Client: What surface of the target, a DUF2147 domain-containing protein from Maritalea, does my 80-residue minibinder cover?

Target: MNKFAKIGGAVALMLSMSAPAMAEMLNPEGMWTPGNKESRYEISYCGKKGTDLCAKVAWIDPKFVNNDNKKLLGTYLFEEIPMRGLNKWRGTIHFQGHKVNGTVKQLGGNKLSVKACLLFLCEEVMLDRVASK

Starting binder: MLSFSSLSPSERRAIAAEIDRRVDRKLRRALRRRGGDPEIAAAARDPRFRERVRELLYFFFLFFPLDSERARILRRARRQ

Folding the sequences together gives this model.
Amino acid sequence: MNKFAKIGGAVALMLSMSAPAMAEMLNPEGMWTPGNKESRYEISYCGKKGTDLCAKVAWIDPKFVNNDNKKLLGTYLFEEIPMRGLNKWRGTIHFQGHKVNGTVKQLGGNKLSVKACLLFLCEEVMLDRVASK
Amino acid sequence: MLSFSSLSPSERRAIAAEIDRRVDRKLRRALRRRGGDPEIAAAARDPRFRERVRELLYFFFLFFPLDSERARILRRARRQ
Repeated sequence: MNKFAKIGGAVALMLSMSAPAMAEMLNPEGMWTPGNKESRYEISYCGKKGTDLCAKVAWIDPKFVNNDNKKLLGTYLFEEIPMRGLNKWRGTIHFQGHKVNGTVKQLGGNKLSVKACLLFLCEEVMLDRVASK
Repeated sequence: MLSFSSLSPSERRAIAAEIDRRVDRKLRRALRRRGGDPEIAAAARDPRFRERVRELLYFFFLFFPLDSERARILRRARRQ
């Protein structure tokens, strides 16, 4: 038994039929906070198709609340940013009378990136998911 | 989160000065790295492009939380 059946009979079942797992669509909805944790944004789907992204100022750390910034509660950091791909939204971000063209990407279940660029120059902030109670 | 209206005149000046330094640094870095690109060289000399970069950095500086840098800048402004 010179084992040619063992060598030749191991059919590498068409590994090409085993497609890689599809890229996962993550859920952006929930409560998010920047690195300093001074504020929280409630992110939800919005818009007519339900695929746009909205971010509402939901909470400001009481240590930093004042008569001016409490007026931001319930207002939008960004509103109706259109989906442009898997885990990606891009549009104009309006906040407090200022605007930038920005991209929101979900980089993981608990990580969002908000980035804006002008030609070759970019700024970016990371948001972390606030753990549920 | 810092409301712009809550800043004193000296704090506004300190933040404006820091924003200008960051604009200059970003433009200098881009020119060192890619200054041979005519589009980048032209943008770096254009006052309107400089103003757009200021607005971008201002937006992220005051309305997104680069908070440790804001605190450092404001402490320095109180000494200067």

Consultant: It covers a largely hydrophobic face of strands and loops, including the target's Leu118–Leu121 stretch, with acidic Glu38 and Glu123 nearby. Every structure and binding outcome here comes from prediction, with nothing measured. Each mutant is compared with the baseline, the best binder up to that point.

Client: What does S5F do in the binder's opening loop?

Consultant: Ser5 only grazes the target's Asp68. The mutation is disfavored by the calculation, so it is dropped. Phenylalanine rests against Asp68, probably a poor partner for a nonpolar ring, and the binder's Met1 loses two hydrophobic contacts.

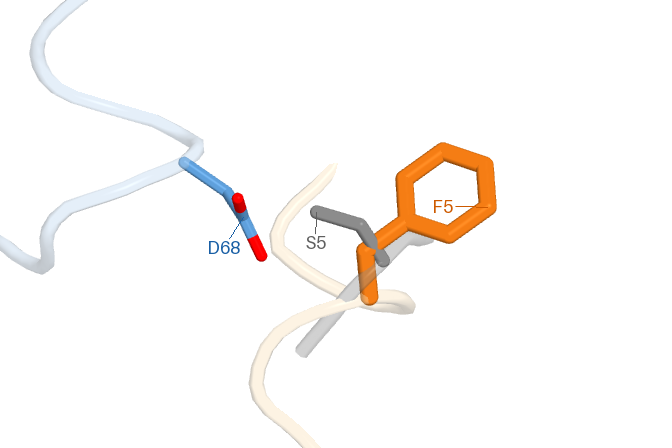
S5F beside Asp68, with the old side chain gray, the new one orange and target residues blue. Dashes in these pictures mark polar contacts in a single prediction; the text counts only contacts that most of the models share.

Client: What about S6G, F49Y and R52A together?

Consultant: Ser6 brushes the target's Asp68. In the third helix, Phe49 lies along target residues Leu118–Leu121, and Arg52 touches Leu118. This mutant is predicted to stabilize the complex and becomes the baseline. The binder shifts, Gly6 makes no lasting contact, and Ala52 meets the target's His98. Tyr49 keeps the ring's packing and adds hydrogen bonds to the target backbone at Leu118 and Leu121. Those may help, but no single mutation can take the credit.

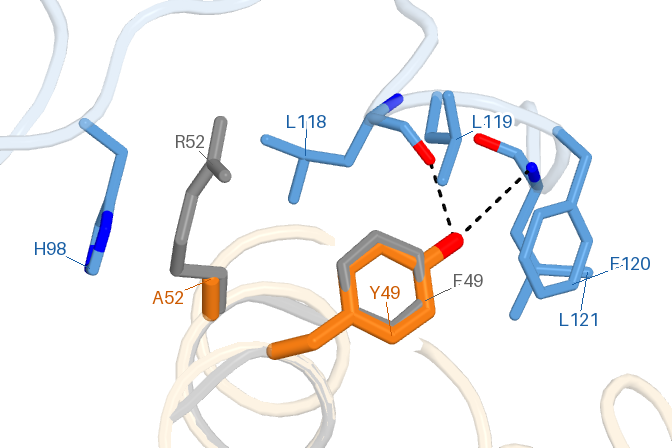
F49Y and R52A near target His98 and Leu118–Leu121, with the old binder superimposed.

Client: And I40E, in the second helix?

Consultant: Ile40 leans on the target's Phe120. The change is predicted to be very damaging. Glutamate still reaches the ring, but the binder's Ala43 loses it. A charge likely suits this greasy spot badly.

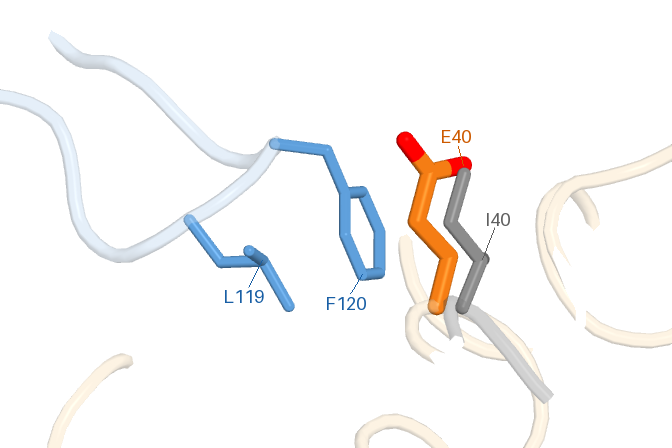
I40E beside target Leu119 and Phe120.

Client: Suppose I combine A52L, F60K and R70Y.

Consultant: Ala52 touches the target's His98, Phe60 covers Ala116 and Glu123–Val125 on its strands, and Arg70 pairs with its Glu38. The calculation strongly disfavors the combination. The binder moves, Leu52 meets Leu118, and Tyr70 has no steady partner. Lys60 forms a salt bridge with Glu123 but covers less surface. Lost aromatic packing and the broken Glu38 pairing could both contribute.

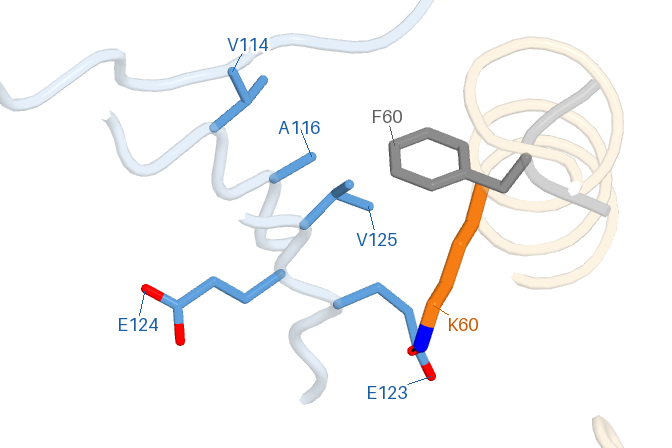
F60K against target Val114, Ala116 and Glu123–Val125.

Client: How does P65G fare, just after the third helix?

Consultant: Pro65 makes glancing contact with the target's Asn36. Glycine is predicted to be advantageous and joins the baseline. Its backbone hydrogen-bonds to Asn36, plausibly because glycine has the flexibility and amide hydrogen that proline lacks.

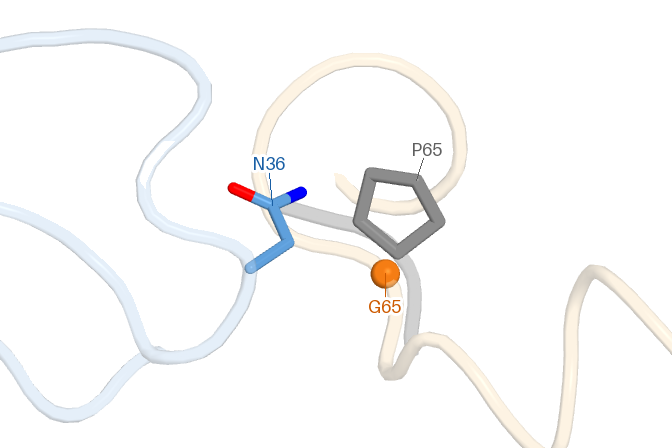
P65G next to target Asn36.

Client: What of Y49Q, F59Y and D67E?

Consultant: Tyr49 spans the target's Leu118–Leu121, Phe59 sits against its Leu77 and Phe95, and Asp67 lies near its similarly charged Glu38. Together the mutations are predicted to destabilize the complex severely. In a shifted arrangement, Gln49 retains only Leu119, Tyr59 trades Leu77 for Gln96, and Glu67 hydrogen-bonds to the target's Asn66. Losing the ring at 49 is a likely cost, though it isn't isolated here.

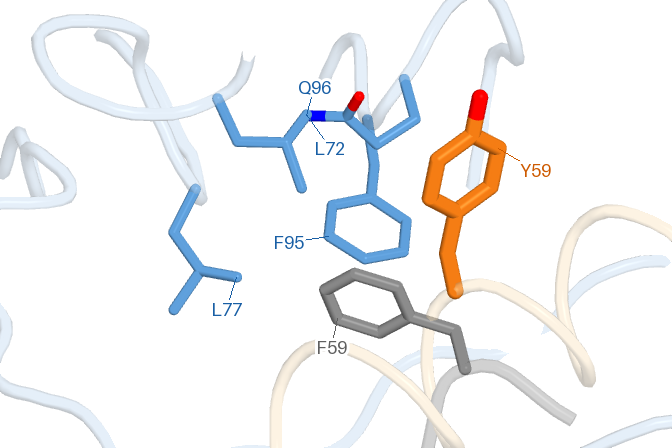
F59Y among target Leu72, Leu77, Phe95 and Gln96.

Client: What happens with L27Y in the first helix?

Consultant: Leu27 nestles against the target's Phe120 and Leu121. Tyrosine is heavily disfavored by the calculation. It keeps both partners, while the binder's Leu2 and Phe4 lose contacts elsewhere. Its bulk may disturb the fit, but the local contacts don't explain the result.

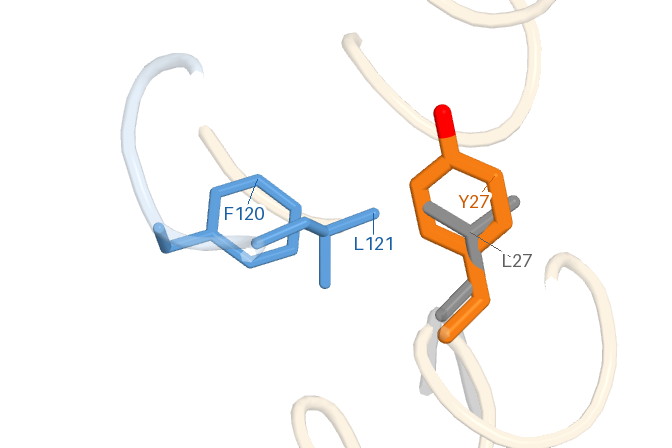
L27Y beside target Phe120 and Leu121.

Client: And S3T?

Consultant: Ser3 has a backbone hydrogen bond with the target's Asn66. Threonine is predicted to be tolerated, with no real gain, so serine stays. The bond gives way to a faint contact with the target's Asp68, suggesting that it contributes little.

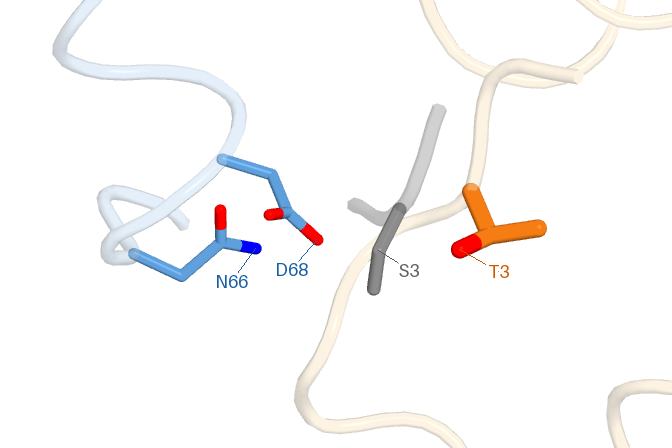
S3T near target Asn66 and Asp68.

Client: What does D67R do in the fourth helix?

Consultant: Asp67 places a negative charge near the target's Glu38. The reversal is favored by the calculation and enters the baseline. Arg67 forms a salt bridge with Glu38 and a hydrogen bond to the target backbone at Asn36. Turning repulsion into attraction is the probable reason.

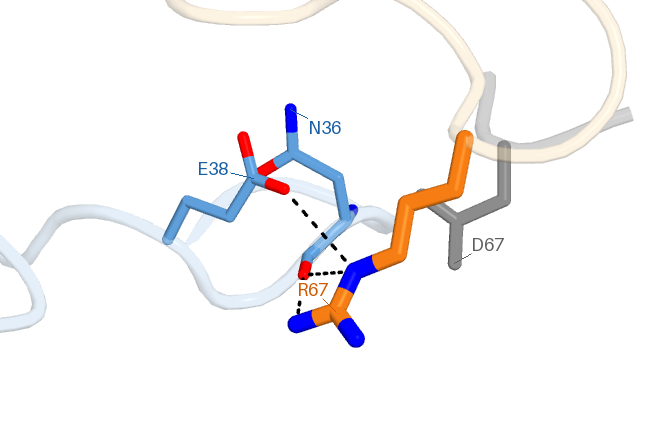
D67R facing target Asn36 and Glu38.

Client: How about I40V?

Consultant: Ile40 rests on the target's Phe120. The prediction is essentially unchanged, and isoleucine remains. Valine holds the same contact, although the binder's Leu27 loses it. Unlike glutamate, a smaller hydrophobic residue seems sufficient.

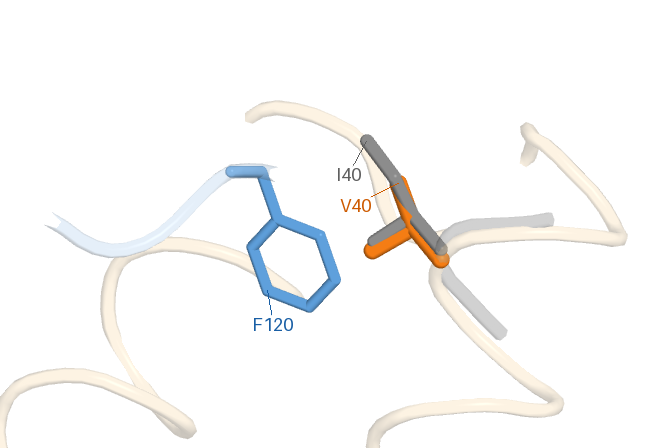
I40V against target Phe120.

Client: And A44V, in the same helix?

Consultant: Ala44 has no regular partner on the target. Valine is predicted to be neutral and isn't kept. It reaches the target's Phe120 as the binder's Leu27 slips off, perhaps just exchanging one contact for another.

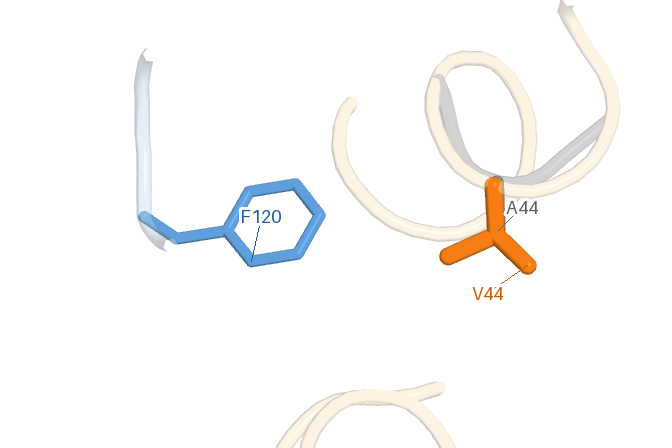
A44V near target Phe120.

Client: What about Y49V?

Consultant: Tyr49 lines the target's Leu118–Leu121 and hydrogen-bonds to the backbone at Leu118. The mutation is predicted to be highly damaging. Valine touches only Leu119 and cannot make that bond. Hydrophobicity alone appears inadequate without the ring's reach.

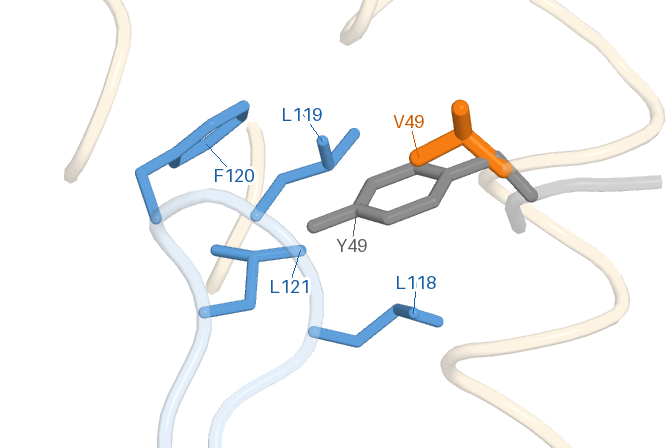
Y49V alongside target Leu118–Leu121.

Client: Suppose S10A accompanies I40V and A44V.

Consultant: Ser10, in the first helix, and Ala44 make no steady target contact, while Ile40 touches the target's Phe120. The trio is predicted to be tolerated without benefit, so the baseline stands. Ala10 stays out of the interface. Both valines meet Phe120 and the binder's Leu27 again loses it, so extra packing there seems to add little.

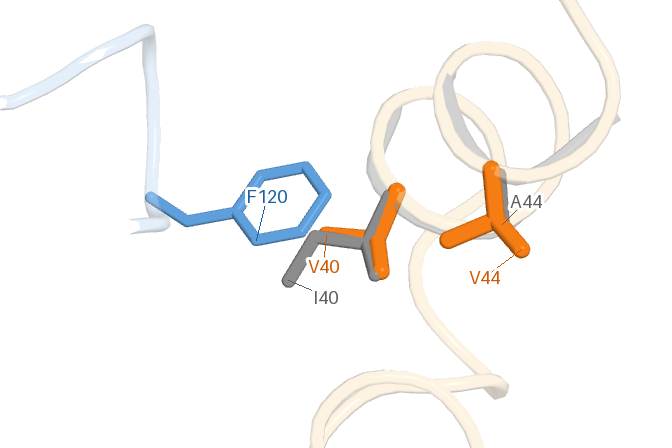
I40V and A44V around target Phe120.

Client: What of S3L, R34V and Y49Q?

Consultant: Ser3 hydrogen-bonds to the target's Asn66 and Asp68, Arg34 in the first helix skims its Phe120, and Tyr49 covers its Leu118–Leu121. The calculation disfavors this mutant sharply. No reliable bound arrangement emerges, so new contacts can't be described. Removing Tyr49 is a plausible cause, though the other mutations may share the blame.

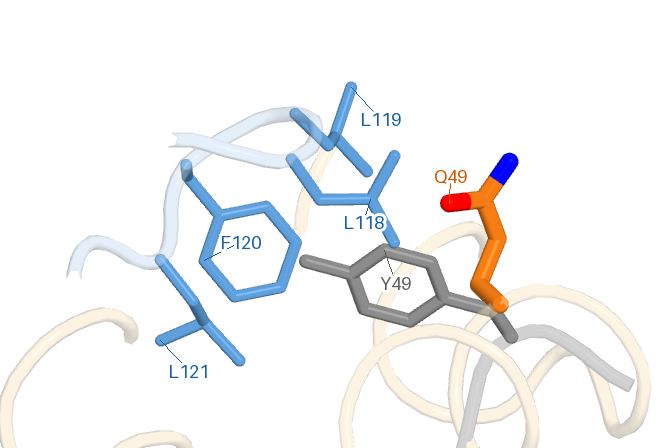
Y49Q with target Leu118–Leu121.

Client: And L2K, A30W and Y49T?

Consultant: Leu2 lies against the target's Asp68, Asn69 and Leu72, Ala30 in the first helix touches its Phe120, and Tyr49 follows its Leu118–Leu121. This set is predicted to destabilize the complex greatly. The binder repositions, Lys2 finds no stable partner, and Trp30 contacts Phe120 and Leu121. Thr49 keeps only Leu119, as valine did, which probably explains part of the loss.

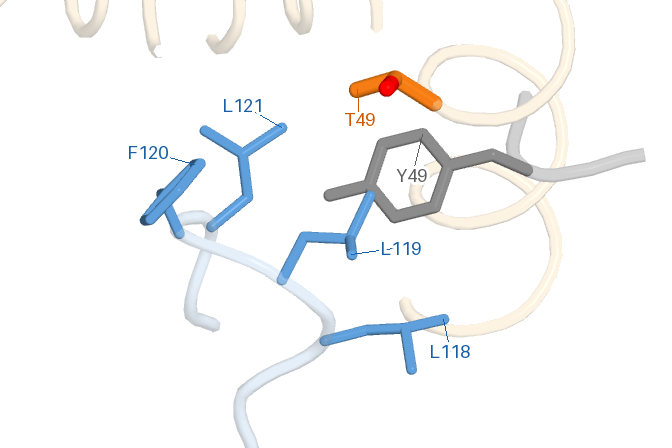
Y49T beside target Leu118–Leu121.

Client: How does R67L fare?

Consultant: Arg67 pairs with the target's Glu38 and bonds to its backbone at Asn36. Leucine is predicted to be severely damaging. It touches the target's Glu38 and Phe64 and makes a backbone hydrogen bond to Glu38, but both arginine bonds vanish. Positive charge appears to matter here, beyond simply avoiding an acid.

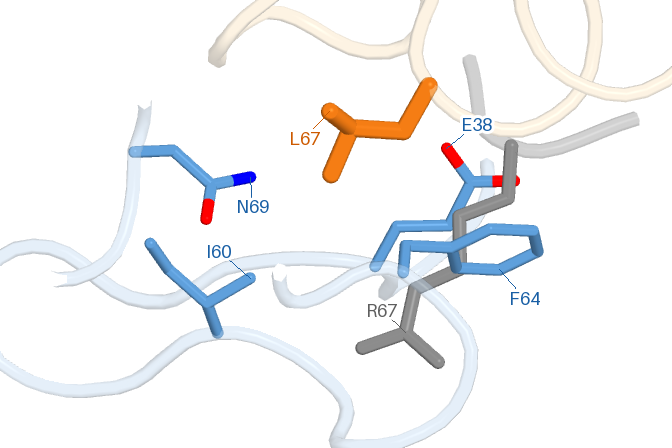
R67L near target Glu38, Ile60, Phe64 and Asn69, with the old binder superimposed.

Client: What does F63S do in the third helix?

Consultant: Phe63 contacts the target's Ile60 and Leu72, and its backbone bonds to Asn36. The calculation shows little difference, and phenylalanine is retained. Serine preserves the backbone bond, while the binder's Met1 moves onto Ile60, possibly compensating for the missing ring.

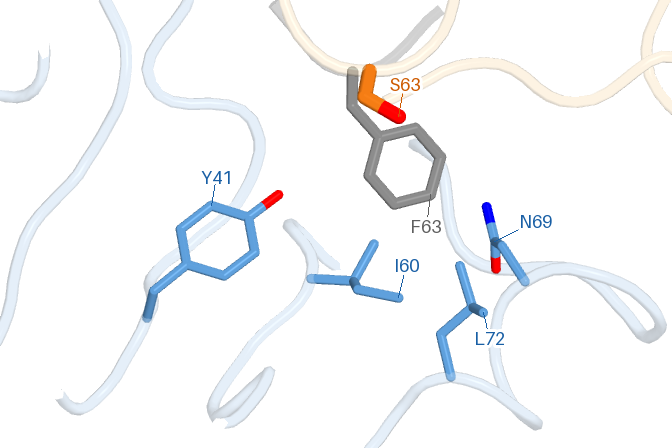
F63S near target Tyr41, Ile60, Asn69 and Leu72.

Client: Which design comes out best overall?

Consultant: The one carrying S6G, F49Y, R52A, P65G and D67R. It is strongly favored over the starting binder by the calculation, and its interface is predicted with confidence.

Final binder: MLSFSGLSPSERRAIAAEIDRRVDRKLRRALRRRGGDPEIAAAARDPRYREAVRELLYFFFLFFGLRSERARILRRARRQ

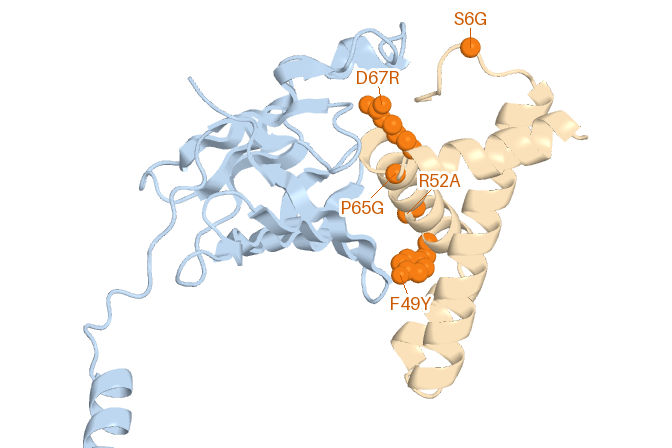
The final complex, with the target pale blue, the binder pale orange and side chains that differ from the start as orange spheres.

Client: So what does this target want from a binder?

Consultant: The predictions favor an aromatic ring at binder position 49, with tyrosine both covering the target's Leu118–Leu121 and bonding to its backbone. Around the target's Phe120 they favor aliphatic side chains: leucine at 27 and isoleucine or valine at 40. Near its Asn36 and Glu38, they favor glycine at 65 and arginine at 67.

The binder's Phe59, Phe60 and Phe64 cover the hydrophobic strands, while its Lys26 and Arg70 pair with the target's Glu123 and Glu38, although none of these is changed alone. Binder positions 3, 44 and 63 appear more forgiving.

The predictions argue against small or nonaromatic residues at 49, glutamate at 40, tyrosine at 27, phenylalanine at 5, and an acid or leucine at 67.